Mutating a minibinder against an Oryzias ribonuclease A-domain protein

The target is a ribonuclease A-domain-containing protein from Oryzias.

Target sequence, possibly one domain of the full protein: MVSAETPSITFRRQHIDKDMTDMVTMVNNKCDSVIKDKNIYDNNNCKRINTFIASDLAEVVKICTSEGTLNSQSQMMESKKMFTLINCKLKDNDAKKPNCQYEGILLTNRKLLVQCDNNNRPVHFGGYIAEPGF

Starting minibinder sequence: VKNKKKFLKELKEFEEQVSDKAVKKFYKKARKELKNGKYKDGEPFSYSIEGNSFEVMFAGDKIYIFEDQ

The predicted pose of the binder on its target:
């Protein structure tokens, strides 16, 4: 049985994992295992970049309404809160499914740029914002 | 671009956290261009380095990293 995944469900599967920053498991860099377990691929190819938001879905959904503002430069919702991200970058751009190996980069204190649909659900991860600490 | 010193520090940190040669070259280039005054507030710049596309924007006190996923 083949069924299409909605954009909001795809976003949740690909970008939400509150347990990615568990200090007990950070030693091993969880990018490879989580990406494989969640079946995160670009068709038959390795996805070049996949970023996980270490947060509950409920906090990210709020970015589409009360906890976000429209960012005029990107036309996406910019979060008011800071989040912790794990940025998984493919080591070998020529690699093929299932041999996808990633380097995980911990990014703290980042605002998110997310695209929301007409029902205020996050459907696309567009990037992040770093602010200097003055 | 305001906050140049802090932006240079953050770009250096990003470079040191990655092992990919093309990504390191991007961050090095971004730091060099920032020092040379190329970037204007709110204007995005795209780069193609070793077949990889990179996009950055400096707006106000923020560095935007666009990674469409």
């Amino acid at each position: 049985m083949v069924s299409a995944e909605t954009p909001s469900i795809t976003f949740r599967r690909q970008h939400i994992d509150k347990d990615m920053t568990d200090m007990v498991t950070m030693v091993n860099n969880k990018c490879d295992s989580v990406i494989k377990d969640k079946n995160i691929y670009d068709n038959n190819n390795c996805k070049r970049i996949n970023t996980f938001i270490a947060s509950d879905l409920a906090e990210v959904v709020k970015i589409c309404t009360s906890e976000g503002t429209l960012n005029s430069q990107s036309q996406m919702m910019e979060s008011k809160k800071m989040f912790t991200l794990i940025n998984c970058k493919l080591k070998d751009n020529d690699a093929k499914k299932p041999n996808c190996q990633y380097e995980g980069i911990l990014l703290t204190n980042r605002k998110l740029l997310v695209q929301c649909d007409n029902n205020n659900r996050p459907v696309h991860f567009g990037g992040y914002i770093a602010e200097p600490g003055f | 671009v305001k906050n140049k010193k802090k932006f240079l520090k953050e770009l250096k940190e990003f470079e040191e956290q990655v092992s990919d040669k093309a990504v390191k070259k991007f961050y090095k280039k971004a730091r060099k261009e920032l020092k040379n005054g190329k970037y204007k507030d709110g204007e995005p710049f795209s780069y193609s380095i070793e077949g990889n596309s990179f996009e950055v924007m400096f707006a106000g006190d923020k560095i935007y990293i666009f990674e469409d996923q």

All structures and effects on binding here are a computational model's predictions, not measurements.

If the starting binder, our first template, carried Ser19Lys + Lys62Met, would its predicted binding get stronger? No, it would weaken instead. Binder Lys62, on the third strand, forms salt bridges with target Glu78 and Glu131 and rests against target Ile129, while binder Ser19 only grazes target Glu103 from a loop. The variant cannot be placed reliably on the target, so its contacts are unknown. Methionine has no charge to offer the two glutamates, a plausible cost, but either mutation could be responsible.

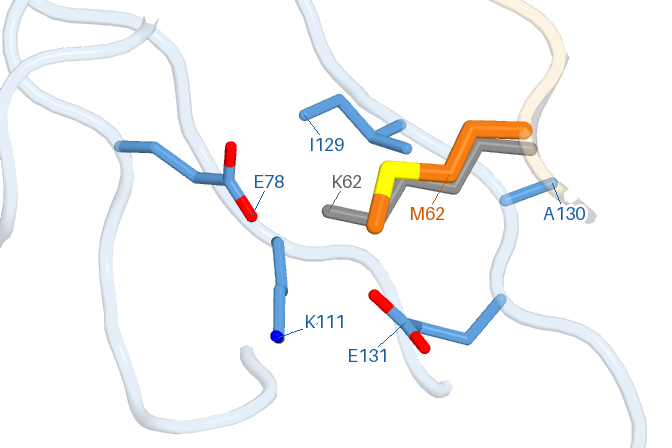
Lys62Met near target Glu78, Lys111 and Glu131, with the old side chain in gray, the new one in orange and target residues in blue. Each close-up shows one of several predicted models, with close polar atoms joined by dashes; the text counts only contacts that most of the models share.

Is Lys62Arg a gain, a loss or neutral for modelled binding? It is neutral, and the template keeps its lysine. Arginine makes the same salt bridges to target Glu78 and Glu131, lies against target Ile129, and stays close to the like charge of target Lys111. Here, one long, positive side chain seems to stand in for the other.

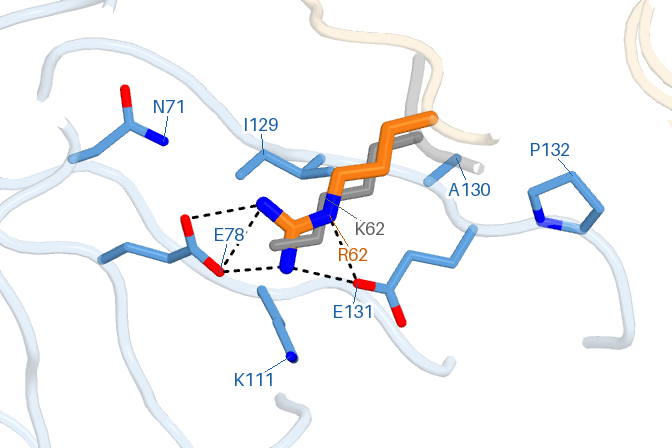
Lys62Arg with target Glu78, Lys111, Ile129 and Glu131.

In the model, does Phe66Trp tighten or loosen the complex? It loosens it. Binder Phe66, also on the third strand, sits against target Ser74 and Leu113. With tryptophan, no dependable bound arrangement emerges. Both residues are aromatic, so this single mutation suggests that the site is sensitive to the size and shape of the ring.

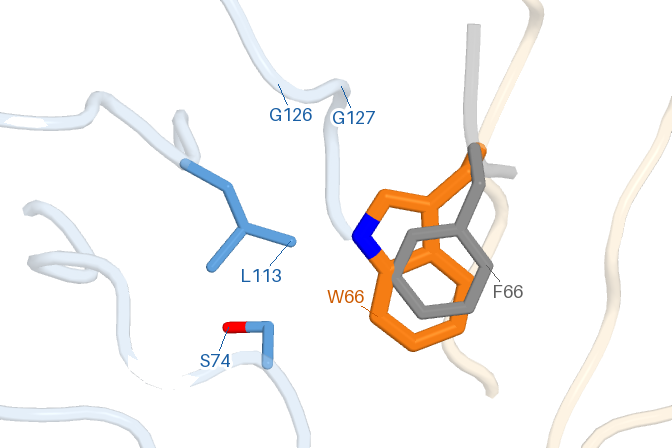
Phe66Trp beside target Ser74, Leu113, Gly126 and Gly127.

What does Lys62His + Glu67Trp do to binding? It is predicted to weaken it. Binder Glu67, just past the third strand, makes a salt bridge with target Lys89, a hydrogen bond with target Asn87 and a backbone hydrogen bond with target Gly126. The variant's placement is uncertain, but a mostly uncharged histidine and a bulky tryptophan would probably give up the charge pairs at both positions.

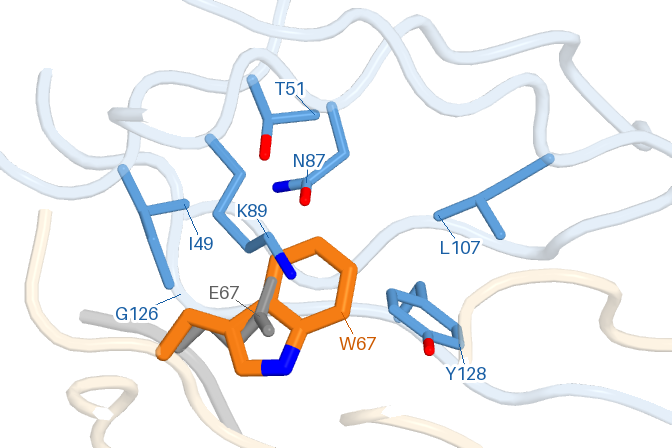
Glu67Trp among target Ile49, Asn87, Lys89 and Tyr128.

Should Val18Arg + Asp68Ile be avoided? Yes, predicted binding drops. Both binder positions lie in loops, where Val18 touches target Ile105 and Asp68 hydrogen bonds to target His124. One mutation brings charge to a hydrophobic contact, and the other removes a polar partner. Either could hurt, and the model offers no trustworthy complex to tell them apart.

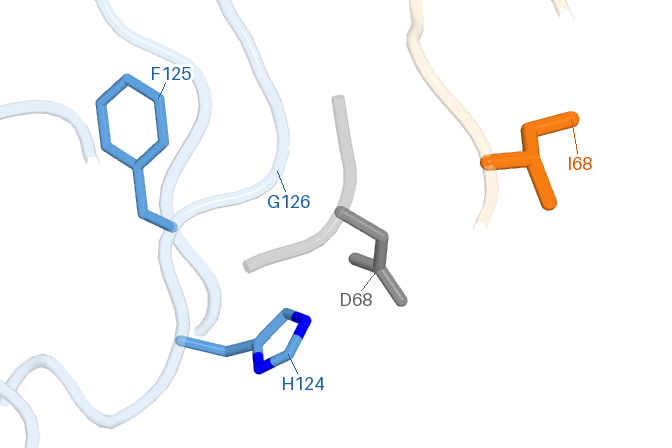
Asp68Ile, overlaid on the template's pose, near target His124, Phe125 and Gly126.

Would Lys62His + Phe66Ser make computed binding stronger? No, it would make it weaker. The model cannot settle on how this variant docks. Histidine is a poor substitute for the lysine that pairs with target Glu78 and Glu131, and serine is probably too small to cover target Leu113, so the binder's third strand may lose support at both ends.

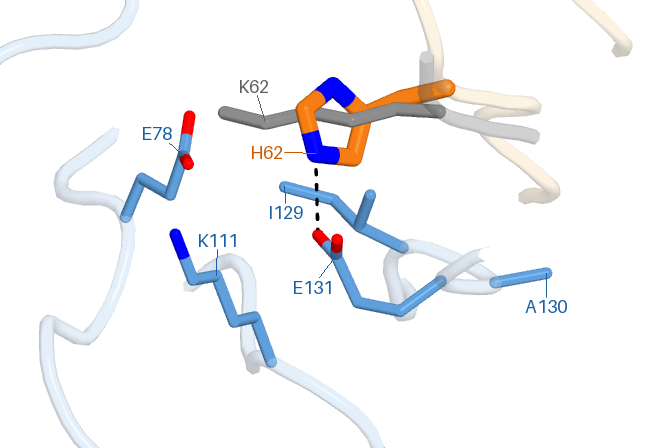
Lys62His with target Glu78, Lys111, Ile129 and Glu131.

Does Phe66Lys + Gln69Tyr count as a gain, a loss or neutral? It is a predicted loss. Gln69, the binder's last residue, nestles among target His15, Ile49, Asn50, Thr51 and Phe125. Its side chain hydrogen bonds to target Thr51, and its backbone to target Lys47 and Phe125. Tyrosine may not fit this network, while lysine puts a charge where the binder's Phe66 ring was. Without a reliable structure of the variant, both explanations remain guesses.

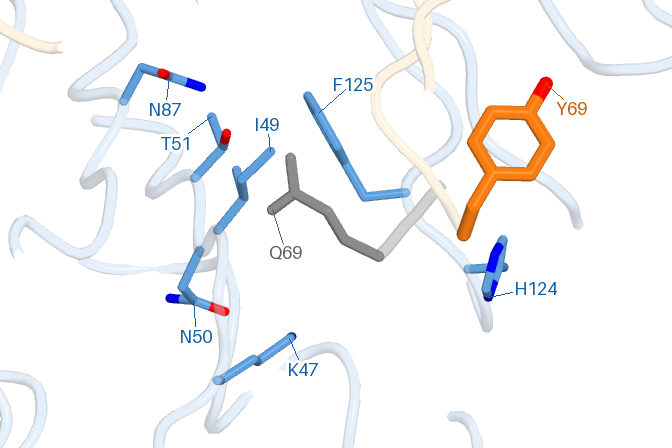
Gln69Tyr, overlaid on the template's pose, among target Lys47, Ile49, Thr51 and Phe125.

Does Lys62Gln + Asp68Leu tighten or loosen the modelled complex? It loosens it, and the binder's position becomes unclear. Glutamine cannot form the salt bridges to target Glu78 and Glu131, and a leucine side chain cannot hydrogen bond to target His124. Every variant so far that gives up the charge at binder position 62 fares worse, though each also carries a second mutation.

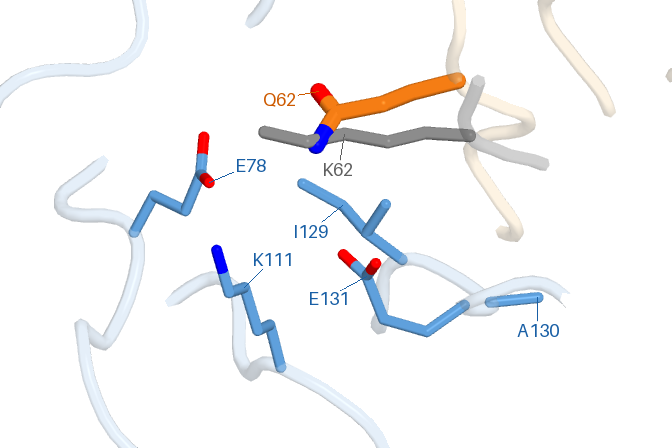
Lys62Gln near target Glu78, Lys111, Ile129 and Glu131.

What does Gln17Leu + Val23Ser do to predicted binding? It strengthens it greatly, and this variant becomes the template. On the binder's first helix, Leu17 meets target Ile105 as glutamine did, but with a hydrophobic side chain that should suit isoleucine better. On the second helix, Ser23 hydrogen bonds to target Lys89, where valine had no lasting contact. Elsewhere, binder Ile63 gains a contact with target Pro132, and binder Tyr64 a hydrogen bond to target Glu78. The two mutations arrive together, so neither can take the credit alone.

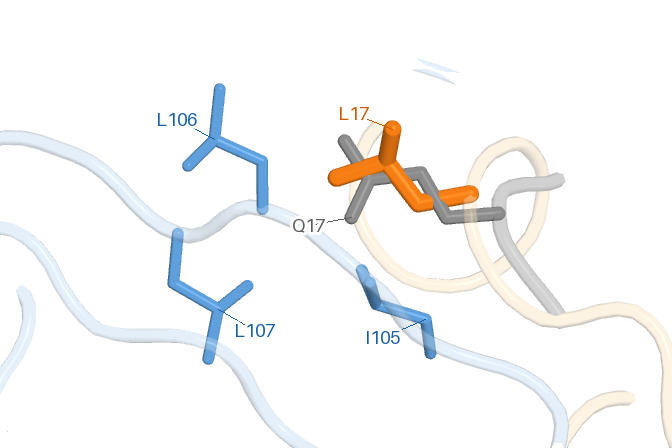
Gln17Leu beside target Ile105, Leu106 and Leu107.

Should Asp61Asn be avoided? Not necessarily, as it is neutral in the model, though it is not carried forward. Binder Asp61, in the loop before the third strand, only brushes target Ala130, Glu131 and Pro132. Asparagine does likewise and also skims target Phe134. With such light contact, the charge appears to matter little.

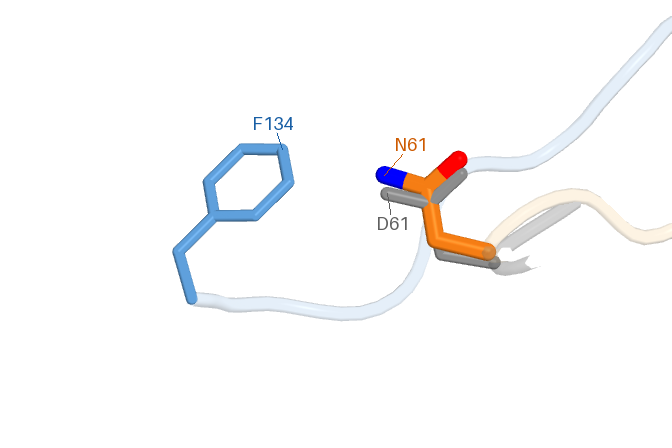
Asp61Asn with target Phe134.

If the binder carried Glu67Ile + Asp68Thr, would it be expected to bind more strongly? No, predicted binding would be much weaker. Binder Ile67 keeps the backbone bond to target Gly126 and touches target Ile49 and Tyr128, but loses glutamate's links to target Asn87 and Lys89. Binder Thr68 lets go of target His124, and the hydrogen bond from binder Asn52 to target Arg48 also disappears. New contacts, such as binder Phe54 against target Ile49, apparently cannot make up for the lost polar ones.

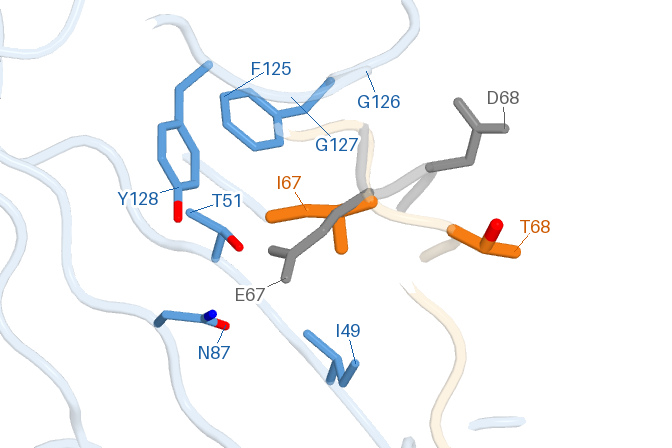
Glu67Ile + Asp68Thr near target Ile49, Asn87, Gly126 and Tyr128.

Is Met57Tyr + Phe66Leu a gain, a loss or neutral? It is a large predicted loss. On the binder's second strand, Tyr57 leans on target Gln73 as methionine did. Binder Leu66, however, hardly reaches target Leu113, and binder Tyr64 loses its contact with that residue too. Poorer packing there is a likely cause, although Met57Tyr may contribute.

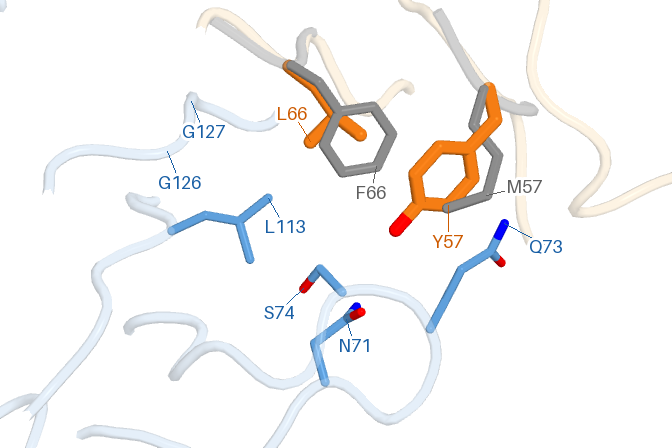
Met57Tyr + Phe66Leu with target Gln73, Ser74 and Leu113.

In the model, does Ser19Ala + Phe66Tyr tighten or loosen the complex? It loosens it greatly, leaving no convincing bound structure. In the current template, binder Ser19 hydrogen bonds to target Glu103, and alanine lacks the hydroxyl to do so. Tyrosine adds a hydroxyl to the ring that meets target Leu113. Either change could be costly, but no variant replacing binder Phe66 has matched its template.

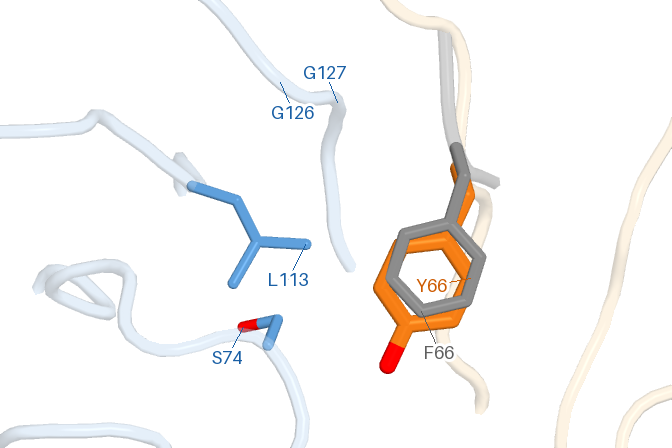
Phe66Tyr beside target Ser74, Leu113, Gly126 and Gly127.

What does Ser19Met + Tyr64Arg do to computed binding? It weakens it sharply. Binder Tyr64 does two jobs on the third strand, hydrogen bonding to target Asn71 and Glu78 while lying against target Leu113 and Ile129. Arginine probably cannot reproduce that combination, and methionine lacks serine's hydroxyl for target Glu103. The variant's docking is too uncertain to confirm either idea.

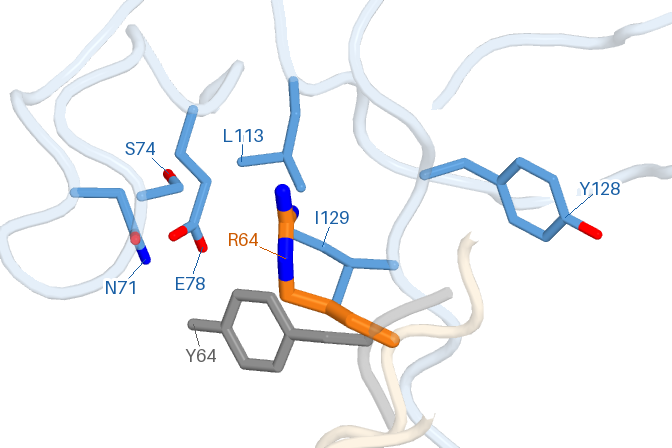
Tyr64Arg, overlaid on the template's pose, among target Asn71, Glu78, Leu113 and Ile129.

Should Asn52Glu be avoided? No, it boosts predicted binding and gives us a new template. On the binder's second strand, Asn52 hydrogen bonds to target Arg48 and Asn93, whereas glutamate forms salt bridges with target Arg48 and Lys89. A negative charge seems well suited to this positive patch. Target Lys89 also changes its other partners, gaining a salt bridge with binder Asp20 and losing the one with binder Glu67.

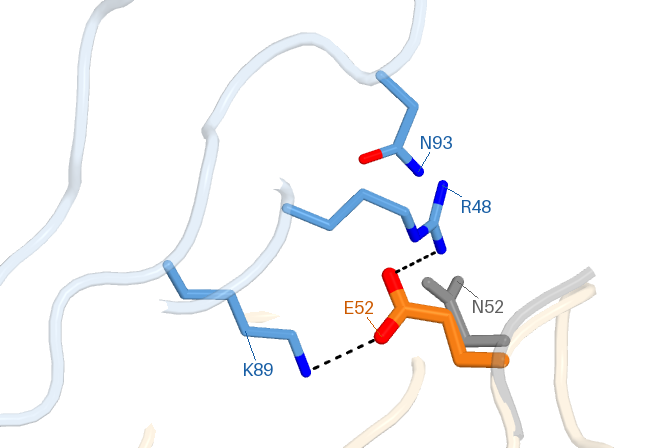
Asn52Glu with target Arg48, Lys89 and Asn93.

Would Asn3Ala + Lys62Arg strengthen modelled binding? No, it would weaken it greatly. Binder position 3, in a loop, has no stable target contact before or after. Binder Arg62 keeps the salt bridge to target Glu78 and adds one to target Glu131, which lysine no longer makes in this template. Farther off, binder Glu10 leaves target Ala130 and Pro132, and binder Phe14 shifts from target Arg110 toward Ile105 and Leu107. The contacts do not clearly explain so large a drop. Since Lys62Arg alone was neutral earlier, Asn3Ala or the changed template may matter.

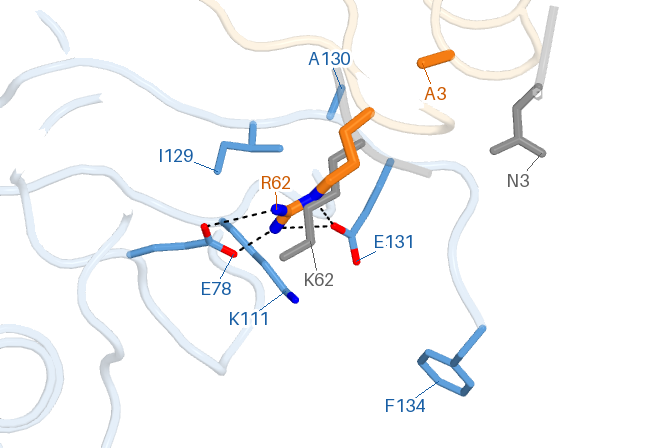
Asn3Ala + Lys62Arg with target Glu78, Lys111, Glu131 and Phe134.

Does Lys6Ala + Phe14Leu rate as a gain, a loss or neutral? It is predicted to be neutral, so the template stays. Both positions are on the binder's first helix. Ala6 still touches target Pro132, while Leu14 only grazes target Leu107 and Arg110, where phenylalanine rested on target Arg110 and Ala130. This part of the helix appears to tolerate smaller side chains.

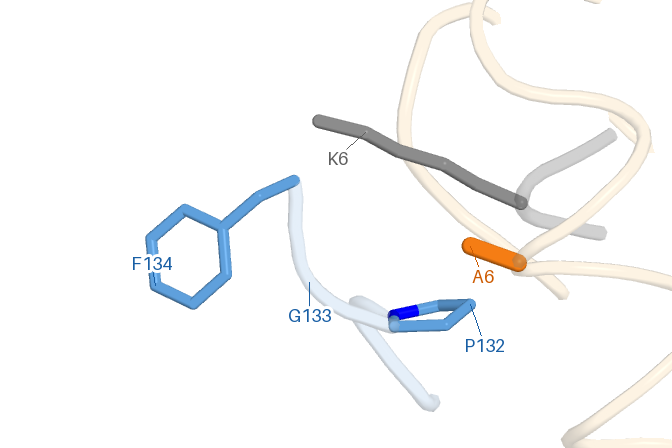
Lys6Ala near target Pro132, Gly133 and Phe134.

Does Asp61Asn + Glu67Gln tighten or loosen the computed complex? It tightens it, and both mutations are kept. Binder Asn61 remains at the fringe of the interface. Binder Gln67 retains glutamate's contact with target Ile49, its hydrogen bond to target Asn87 and its backbone bond to target Gly126, so the contacts do not explain the gain. Glu67 had already lost its salt bridge to target Lys89, and shedding an unpaired charge may help. The neutral result for Asp61Asn alone fits that idea, though it comes from an earlier template.

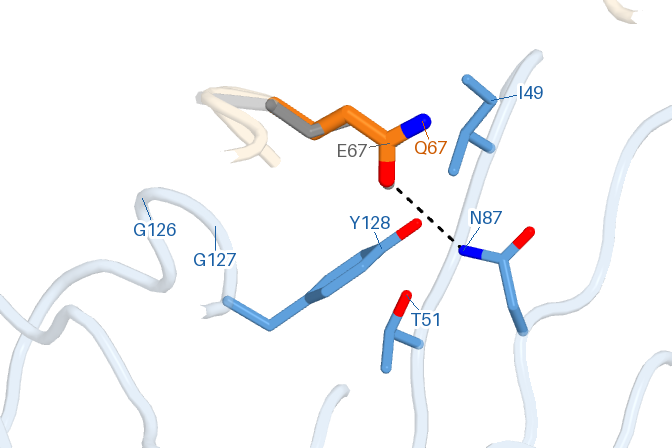
Glu67Gln among target Ile49, Asn87, Gly126 and Tyr128.

This last variant is the best overall. It carries Gln17Leu + Val23Ser + Asn52Glu + Asp61Asn + Glu67Gln, has a confidently modelled interface, and is predicted to bind far better than the starting design.

Final sequence: VKNKKKFLKELKEFEELVSDKASKKFYKKARKELKNGKYKDGEPFSYSIEGESFEVMFAGNKIYIFQDQ

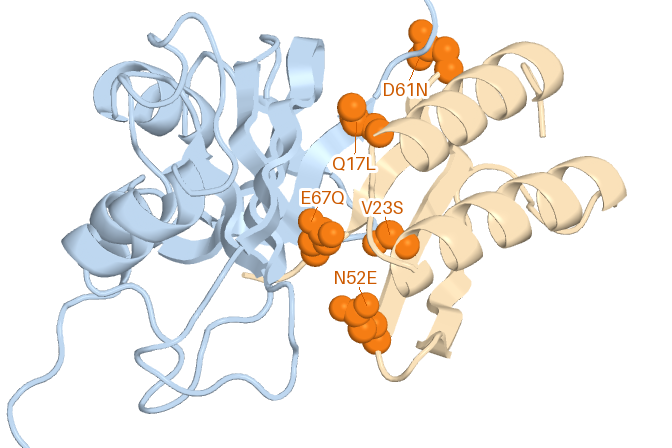
The whole final complex, with the target in pale blue, the binder in pale orange and side chains that differ from the start as orange spheres.

The predictions favor a binder whose third strand and tail pair with the target's backbone, through binder positions 63, 65, 67 and 69 against target Ala130, Tyr128, Gly126 and Phe125. Along that stretch, they favor lysine at 62 for target Glu78, and tyrosine at 64 and phenylalanine at 66 against target Leu113. The binder's tail does best when polar, with Gln67, Asp68 and Gln69 hydrogen bonding to target Asn87, His124 and Thr51.

Around that core, the model favors hydrophobic residues at binder positions 17 and 18 against target Ile105, serines at 19 and 23 for target Glu103 and Lys89, and a negative charge at 52 for target Arg48 and Lys89. Binder positions 6, 14 and 61 look more forgiving. The predictions argue against replacing binder Phe66 or Tyr64, removing the positive charge at 62, or putting hydrophobic side chains in the tail, although most of those warnings rest on paired mutations.